The target is a bacterial PIN domain protein, or possibly just one domain of it. Its site is mostly helical, with an aromatic patch, a neighboring patch of aliphatic side chains, and a cluster of acidic residues along one edge.

Target sequence: MRVYMDNCCLNRPFDDQSKMRIRLEAEAVLFIQEKIAAHEIELAWSYIVDYENSFNPFDEKQSAINDLKPFVTIDTDETDSILKNAVVIQKSGLKAFDALHVACAMETGCDYFITTDDTILKKLSGFAKIKVISPIEFIRILEEK

Starting minibinder, 63 residues: MSKEEELEEFKKMVKFGSKFSPKNLAFIVYFIFRDDEEKKEELEKFLKENSEELYEYYKKYAA

Predicted starting complex, target first:
């Protein structure tokens, strides 16, 4: 099983935890990261994750995301297929970076694209090319196995 | 981050150095700004004035 986590998902544990939903999502993300570190789930990466993380003004948060990189099993740089796929995906109404993330997840052959962004989850709820899912829903699927 | 902020951060990367290859950067900024004619025009002017290599990669995507 291979997953791609976008930057909003990776950052969730560092967001304001005053809302219960944010806390639940953060716990789900941390559990997924434990499975990745245990080699039970493969992690995909991309230059888009690195690019967006480079704008994080908080060194500790930026470093925590970079600490996942030793566990990455596959990453991708720019390809023509990423560009073509991102153009098509953006027609669903996604922001540019969101479309690029999904295209990179497809390029790396991921089973799941995991995000905390409700717009992505809504716009791609029936997307045939890759399963777009929240971290909470992903944990529910893992527990049902 | 707004498109103005993204463009300003990109300009800093070009001027002060970046770990990202010119091909990576060109791909990203082409895609981000392809539908924003004002920012696209500003971006192209900046590339022509500051990095011939980056502008050559950008033109390949924009073609």
């Amino acid at each position: 099983m291979r997953v791609y986590m976008d930057n909003c998902c990776l950052n969730r544990p560092f967001d304001d935890q005053s809302k219960m939903r944010i806390r639940l999502e953060a716990e789900a993300v941390l559990f997924i990261q434990e499975k990745i570190a245990a080699h039970e789930i493969e992690l995909a990466w991309s230059y888009i994750v690195d690019y967006e993380n480079s704008f994080n003004p908080f060194d500790e948060k930026q470093s925590a995301i970079n600490d996942l990189k030793p566990f990455v099993t596959i990453d991708t740089d720019e390809t023509d297929s990423i560009l073509k796929n991102a153009v098509v995906i953006q027609k669903s109404g996604l922001k540019a970076f969101d479309a690029l993330h999904v295209a990179c997840a497809m390029e790396t052959g991921c089973d799941y694209f995991i995000t905390t962004d409700d717009t992505i989850l809504k716009k791609l709820s029936g997307f045939a090319k890759i399963k777009v899912i929240s971290p909470i829903e992903f944990i529910r699927i893992l527990e049902e196995k | 981050m707004s498109k103005e902020e993204e463009l300003e951060e990109f300009k800093k990367m070009v001027k002060f150095g970046s770990k990202f290859s010119p091909k990576n950067l060109a791909f990203i900024v082409y895609f981000i700004f392809r539908d924003d004619e004002e920012k696209k025009e500003e971006l192209e002017k900046f590339l022509k004035e500051n990095s011939e290599e980056l502008y050559e990669y950008y033109k390949k995507y924009a073609a």

The structures here are computed, and each effect comes from comparing predicted interfaces, with nothing measured.

The first mutant changes binder Glu9 to Phe, in helix 1, where the glutamate rests against target Phe55. This is predicted to destabilize the complex severely. The new ring reaches target Ser54 as well as Phe55, but binder Met13 loses its contact with Phe55, so the added bulk may displace a useful neighbor. The starting design remains the running best.

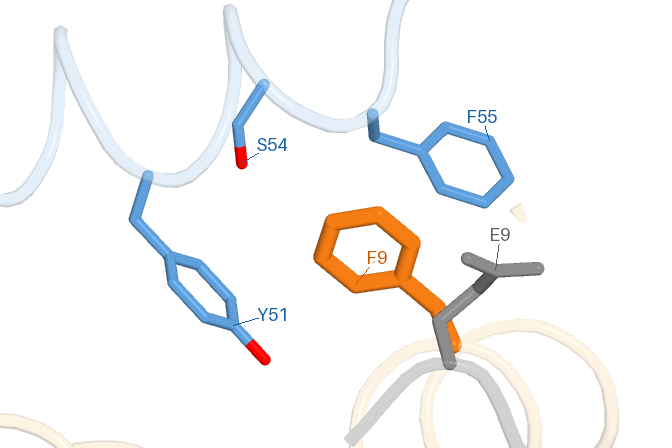
Binder Glu9 to Phe beside target Tyr51, Ser54 and Phe55, with the old side chain gray, the new one orange and target residues blue. These views use one predicted model apiece and draw its polar contacts as dashes; the text follows the consensus of the predictions, so the two can differ.

Binder Asn24, in helix 2, lies against target Tyr47 and hydrogen bonds to target Glu78. Changing Asn24 to Gln is expected to enhance affinity, and this becomes the running best. Glutamine keeps the Tyr47 contact but drops the hydrogen bond, while binder Phe20 loses touch with target Ser54. These contacts don't explain the gain.

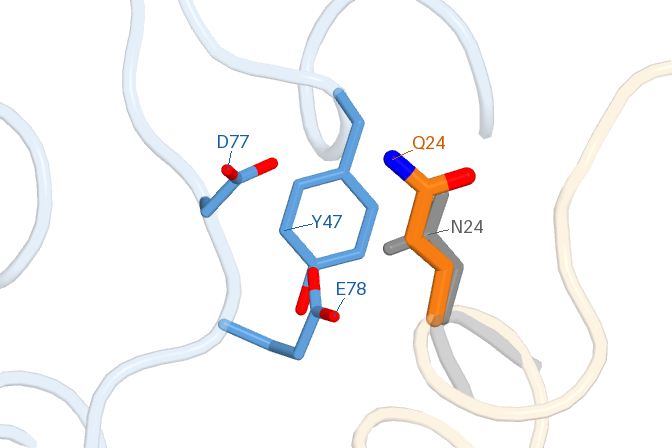
Binder Asn24 to Gln, with target Tyr47, Asp77 and Glu78.

Next come binder Glu9 to Gln, Phe27 to Ser and Ile32 to Leu, the latter two in helix 2. On the target, the glutamate touches Phe55, the phenylalanine covers Glu78, Ile82, Leu83 and Leu100, and the isoleucine meets Phe97. The combination is predicted to stabilize the complex, and all three replacements carry forward.

Gln9 and Leu32 keep their predecessors' partners, while Ser27 sits against target Glu78 and Tyr47, hydrogen bonding to the latter. Binder Phe20 regains target Ser54, and binder Tyr61 takes over from Tyr30 against target Leu83. Removing the large ring may let the binder settle differently, though no single replacement can be credited.

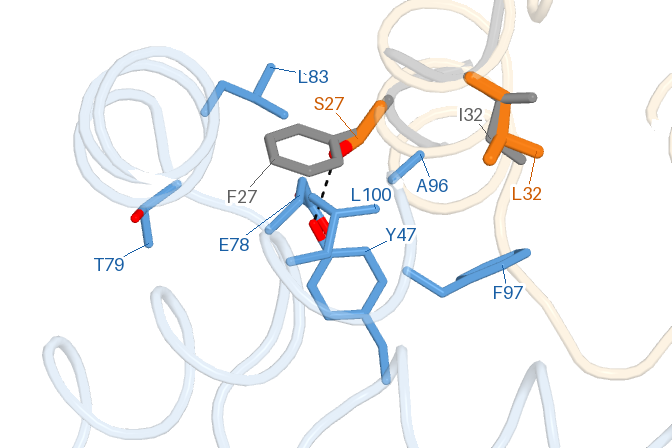
Binder Phe27 to Ser and Ile32 to Leu, with target residues including Tyr47, Glu78, Leu83 and Phe97.

Another mutant combines Lys23 to Ala, Ser27 to Leu and Tyr30 to Ile along binder helix 2. Lys23 forms a salt bridge with target Glu78, Ser27 contacts target Tyr47 and Glu78, and Tyr30 only grazes target Leu83. The set is expected to hurt badly and is dropped. The binder can no longer be placed reliably, so it is only a guess that these nonpolar side chains suit the acidic edge poorly.

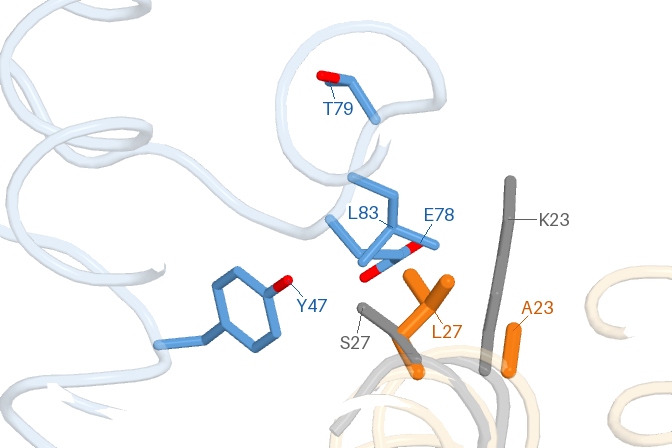
Binder Ser27 to Leu and Lys23 to Ala, laid onto the earlier design's pose, with target Tyr47, Glu78, Thr79 and Leu83.

In helix 4, binder Tyr61 leans on target Leu83. Tyr61 to Lys is predicted to be advantageous and joins the running best. Lysine keeps that contact and adds salt bridges to target Glu78 and Asp80, probably because its hydrocarbon stem suits the leucine while its charged tip suits the acids. Meanwhile binder Gln24 picks up target Asp77, binder Lys23 loses its salt bridge, and binder Ser27 lets go of target Tyr47.

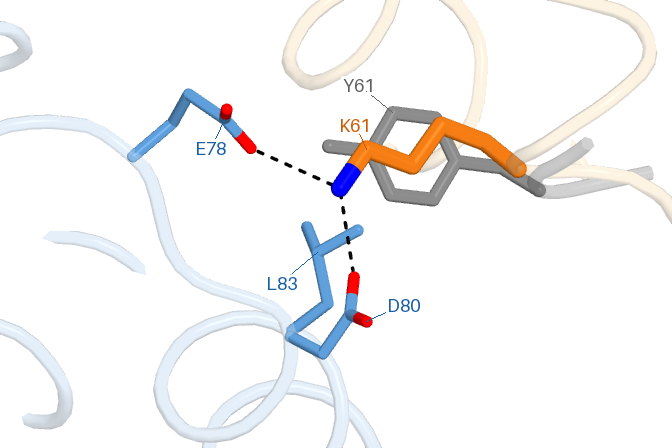
Binder Tyr61 to Lys, with target Glu78, Asp80 and Leu83.

Binder Ile28, in the middle of helix 2, nestles among target Tyr47, Ile48, Tyr51 and Phe97. Ile28 to Phe is expected to reduce affinity sharply. The ring keeps the other partners but loses Phe97, and binder Gln24 comes away from target Tyr47 and Asp77. Binder Ser27 trades packing for a hydrogen bond at target Glu78, and binder Lys19 ends up near the like-charged target Lys69. The pocket seems to fit a compact branched side chain better, so Ile28 stays.

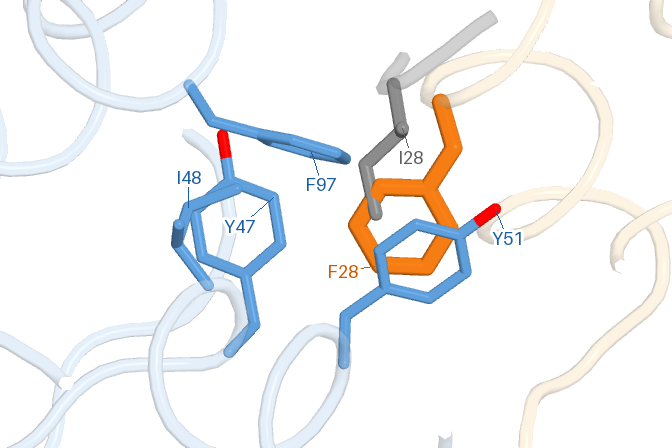
Binder Ile28 to Phe among target Tyr47, Ile48, Tyr51 and Phe97.

Binder Gln24 to Asp, Ser27 to Glu and Arg34 to Gln are tried together. Gln24 touches target Tyr47 and hydrogen bonds to Asp77, and Ser27 touches target Glu78. Arg34, in the loop after helix 2, lies on target Val87 and hydrogen bonds to Gln90. This mutant is predicted to be very damaging and yields no dependable binding geometry. Repulsion between the new carboxylates and the acidic edge is plausible, though losing the arginine could also matter.

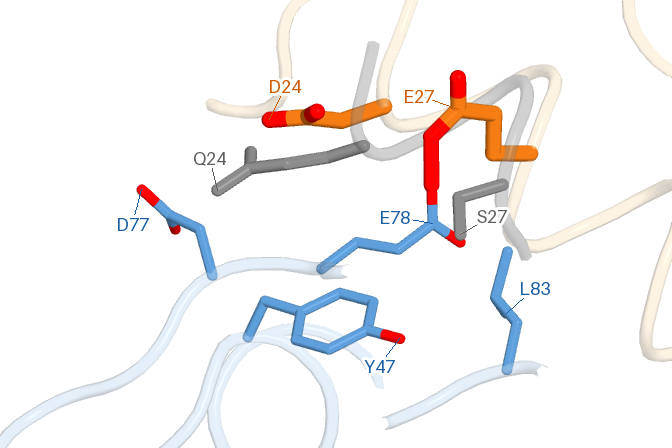
Binder Gln24 to Asp and Ser27 to Glu, with target Tyr47, Asp77, Glu78 and Leu83.

In the running best, binder Lys23 only brushes target Glu78. Lys23 to Arg is predicted to be tolerated, with no real gain, and is not kept. Arginine does lie against Glu78 and form a salt bridge, but that may add little when binder Lys61 already pairs with the same acid.

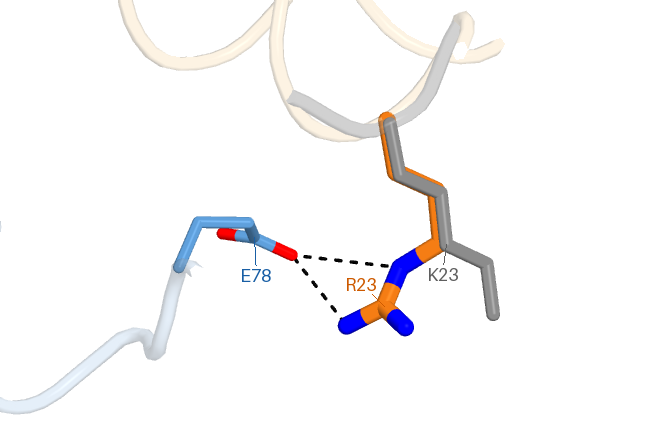
Binder Lys23 to Arg beside target Glu78.

The next mutant carries binder Glu6 to Tyr, Ser27 to Val and Leu32 to Trp. Glu6, in helix 1, hardly reaches target Phe97, Ser27 sits against target Glu78, and Leu32 rests on Phe97. Together they are predicted to destabilize the complex greatly.

The new contacts look generous: Tyr6 hydrogen bonds to target Tyr51 and touches Phe55, Val27 keeps Glu78, and Trp32 covers target Ala96 and Phe97. However, binder Ile28 loses Phe97, and binder Tyr30 replaces Lys61 against target Leu83. The larger side chains may gain their contacts at the expense of better ones.

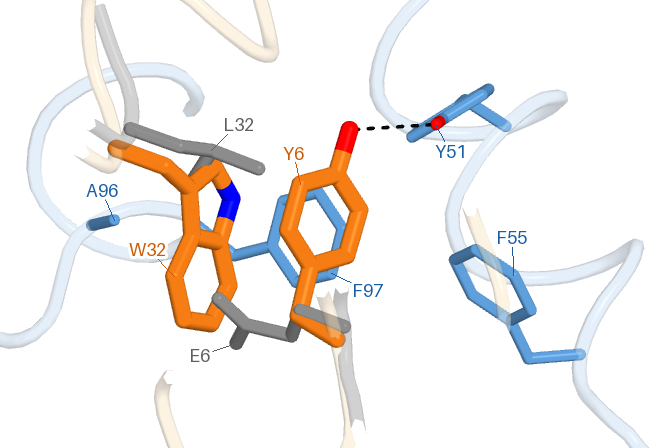
Binder Glu6 to Tyr and Leu32 to Trp, with target Tyr51, Phe55, Ala96 and Phe97.

Binder Lys15 to Glu and Ala62 to Leu, in helices 1 and 4, are combined with Lys23 to Arg. Of the old residues, only Lys23 has even a light contact, with target Glu78. Affinity is expected to stay about level, and the running best stands. Arg23 adds a salt bridge to Glu78 and a hydrogen bond to its backbone, while Glu15 and Leu62 find no steady partner. Binder Ser27 also bonds to Glu78, and binder Met1 leaves target Phe55. Extra bonds to this glutamate again seem to be worth little.

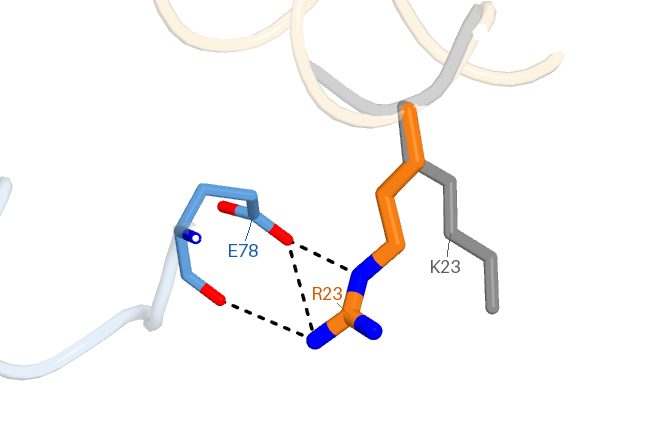
Binder Lys23 to Arg, shown with target Glu78.

Binder Lys3 to Gln in helix 1 and Ser18 to Thr in a loop, neither at a position in steady contact, accompany Lys23 to Arg beside target Glu78. This is expected neither to help nor to hurt, and is not adopted. Arg23 makes its salt bridge, while Gln3 and Thr18 stay out of the interface, much as the arginine alone would suggest.

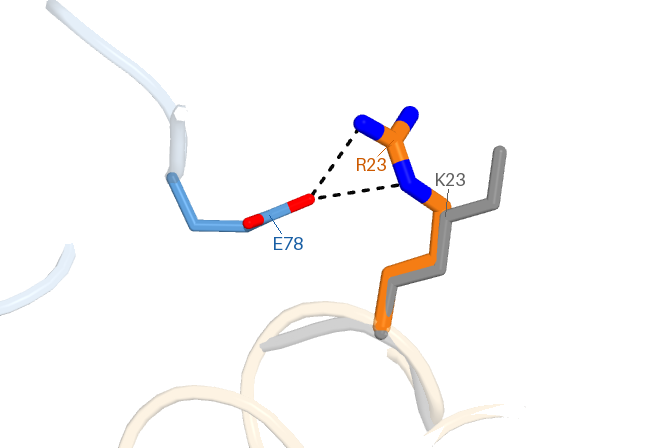
Target Glu78 next to the binder's Lys23 to Arg replacement.

Binder Phe20 to Val comes with Lys23 to Arg and Leu43 to Ala. Phe20, in the loop before helix 2, covers target Asp50, Tyr51 and Ser54. Lys23 skims target Glu78, and Leu43 in helix 3 has no lasting target contact. The mutant is expected to reduce affinity substantially. Val20 trades Ser54 for target Tyr47, and Arg23 pairs with target Asp77 and Glu78. Since the arginine is neutral alone, the likely cause is the lost ring, weaker internal packing from Ala43, or both.

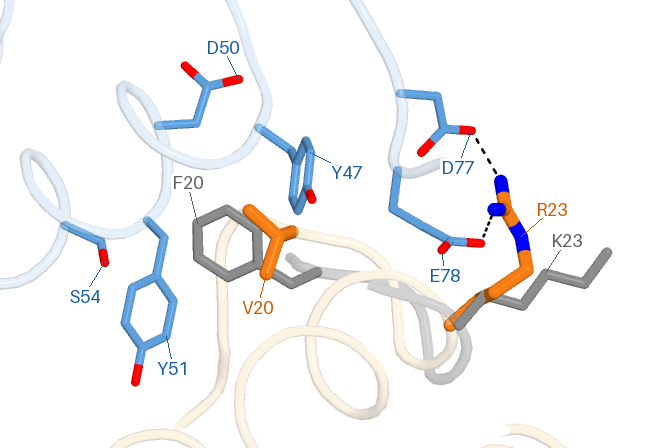
Binder Phe20 to Val and Lys23 to Arg, with target Tyr47, Asp50, Tyr51, Ser54, Asp77 and Glu78.

Taken alone, binder Lys15 to Glu reverses a charge that has no regular partner on the target. It is predicted to be tolerated without benefit, so lysine stays. Glutamate finds no partner either, and binder Met1 slips off target Phe55, which suggests that this terminal contact is dispensable.

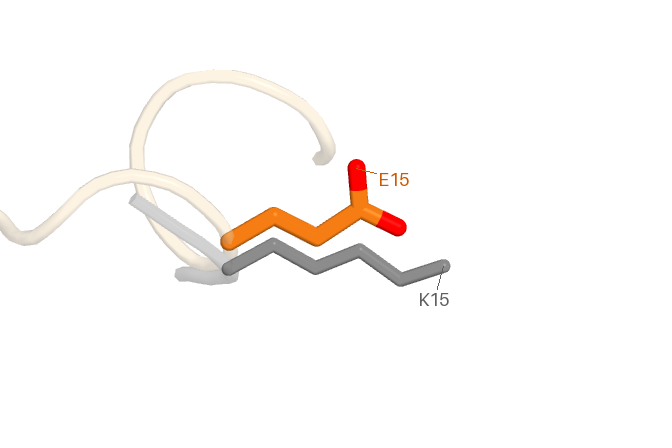
Binder Lys15 to Glu, with no target residue near enough to draw.

Binder Phe20 to His, Leu32 to Trp and Lys61 to His span the site. On the target, the phenylalanine contacts Asp50, Tyr51 and Ser54, the leucine Phe97, and the lysine Glu78, Asp80 and Leu83. The replacements are expected to hurt a great deal, and no trustworthy placement emerges. Histidine is less hydrophobic than phenylalanine and, unlike lysine, mostly uncharged, while tryptophan adds bulk. Any of these could contribute.

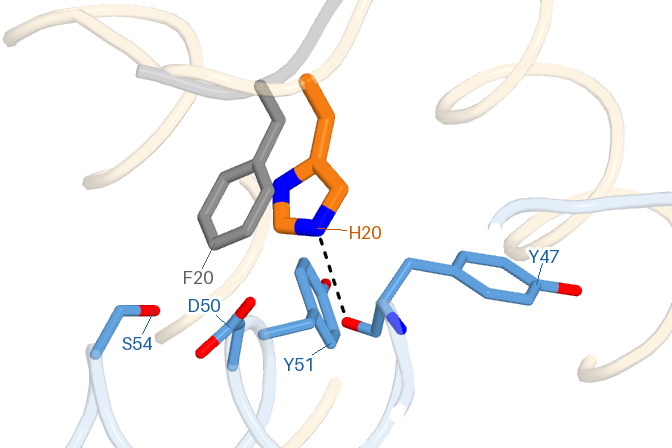
Binder Phe20 to His, with target Tyr47, Asp50, Tyr51 and Ser54.

Another combination is binder Phe10 to Met, Leu32 to Glu and Arg34 to Asp. Phe10 in helix 1 just reaches target Tyr51, Leu32 meets target Phe97, and Arg34 engages target Val87 and Gln90. This is predicted to be highly damaging, leaving the binder's position uncertain. A carboxylate facing Phe97 is a reasonable suspect, as is the loss of arginine's long reach.

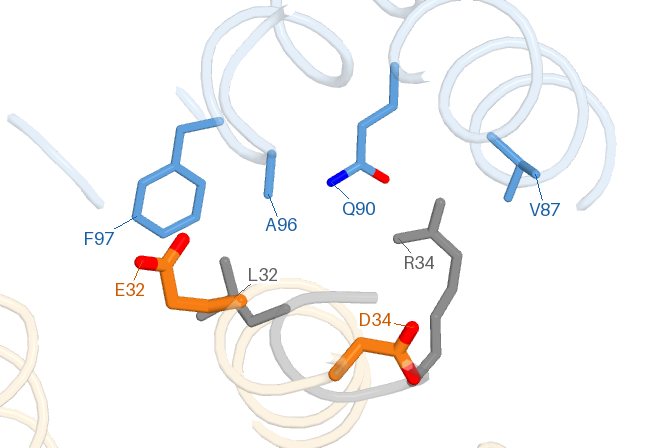
Binder Leu32 to Glu and Arg34 to Asp, with target Val87, Gln90, Ala96 and Phe97.

Binder Glu6 to Arg, Gln24 to Glu and Arg34 to Tyr follow. On the target, the old glutamate grazes Phe97, the glutamine contacts Tyr47 and Asp77, and the arginine holds Val87 and Gln90. The complex is predicted to be strongly destabilized, with no reliable arrangement to inspect. Glu24 would put a negative charge where an amide bonded to Asp77, a plausible cost that can't be separated from the other two replacements.

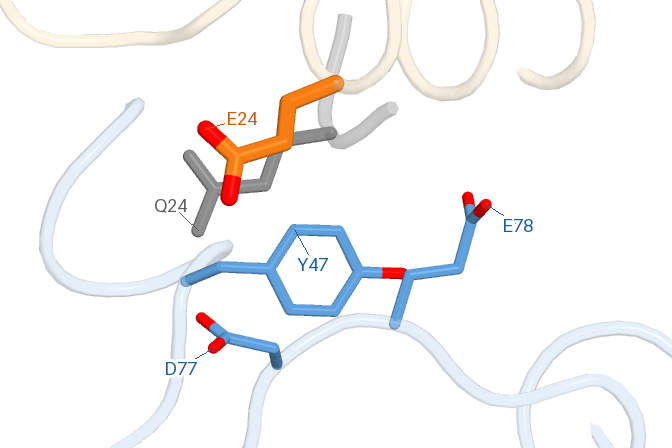
Binder Gln24 to Glu near target Tyr47, Asp77 and Glu78.

Binder Lys3 makes no consistent contact with the target. Lys3 to Gln by itself is expected to leave affinity essentially unchanged and is not carried forward. Glutamine also stays clear of the interface, which probably explains the indifference.

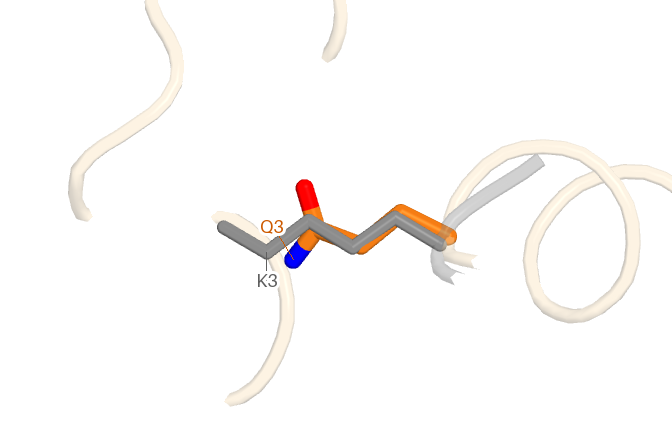
Binder Lys3 to Gln, with no target residue within drawing range.

Further along helix 1, binder Lys12 also lacks a steady target partner. Lys12 to Glu is predicted to be tolerated, leaving the running best as it is. The glutamate gains no contact, and binder Met1 again parts from target Phe55 at no apparent cost.

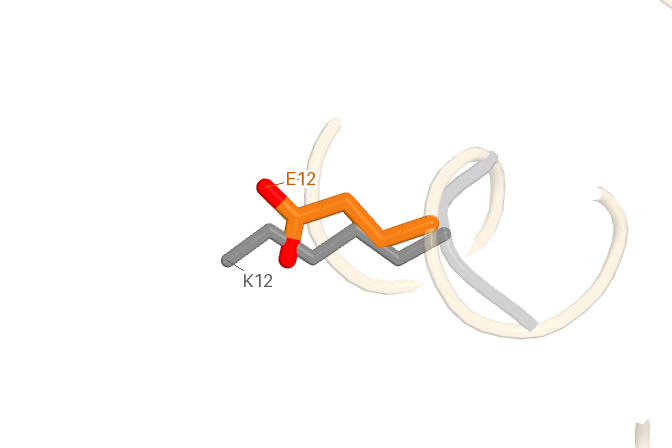
Binder Lys12 to Glu, with no target residue close enough to show.

Binder Met13 to Ala, Phe31 to Tyr and Lys61 to Arg are made together. Met13 lies on target Tyr51 and Phe55. Phe31, in helix 2, is surrounded by target Leu83, Ala86, Val87, Gln90, Ala96, Ala99 and Leu100, and Lys61 bridges target Glu78 and Asp80 while touching Leu83. The mutant is expected to reduce affinity markedly.

Ala13 keeps only Phe55, and Arg61 only the Glu78 salt bridge. Tyr31 hydrogen bonds to Gln90 and the Ala86 backbone but loses Leu83 and Ala99. The new bonds apparently can't repay the contacts lost across all three positions.

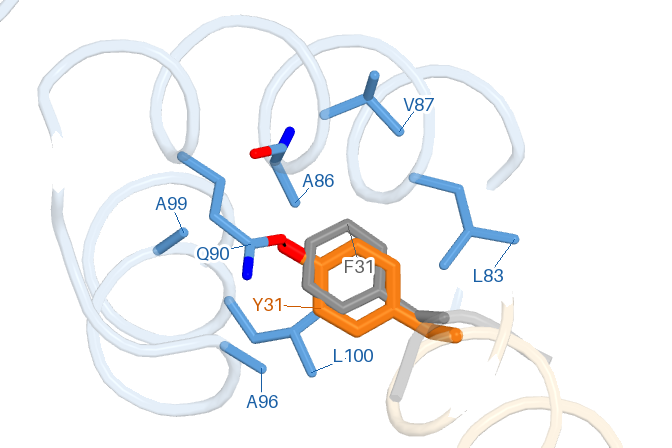
Binder Phe31 to Tyr among target Leu83, Ala86, Val87, Gln90, Ala96, Ala99 and Leu100.

The best design overall carries Glu9 to Gln, Asn24 to Gln, Phe27 to Ser, Ile32 to Leu and Tyr61 to Lys. Its interface is modelled with confidence, and it is predicted to bind far better than the start.

Final sequence: MSKEEELEQFKKMVKFGSKFSPKQLASIVYFLFRDDEEKKEELEKFLKENSEELYEYYKKKAA

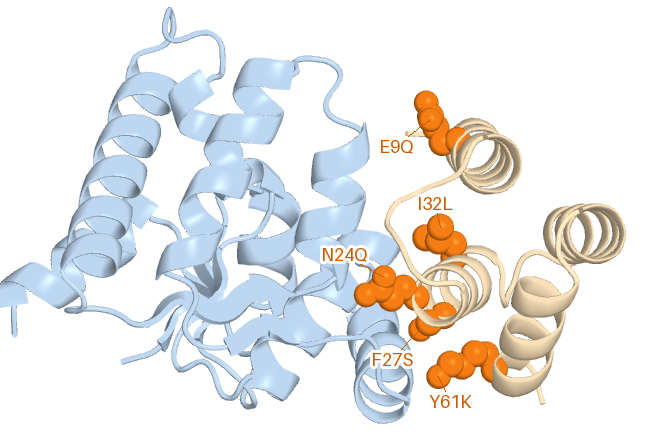
The whole final complex, with the target pale blue, the binder pale orange and side chains that differ from the start as orange spheres.

For this target, the predictions favor a closely fitted hydrophobic center. Binder Phe31 fills the aliphatic patch, medium-sized Ile28 and Leu32 meet target Phe97, and binder Met13, Phe20 and Leu25 gather around target Tyr51. Around that center they favor polar or positive binder residues: Gln9 by target Phe55, Gln24 by target Asp77, a small Ser27 by target Glu78, Arg34 by target Gln90, and Lys61 between target Glu78 and Asp80. Of the retained replacements, only Gln24 and Lys61 show a predicted benefit on their own.

The predictions disfavor phenylalanine at binder positions 9 and 28. With less certainty, because the evidence comes from combined replacements, they also disfavor acids at 24, 27, 32 and 34, tryptophan at 32, tyrosine at 31, and smaller side chains at 13 and 20. Charge changes at binder positions 3, 12 and 15, or another salt bridge to target Glu78, are expected to make little difference.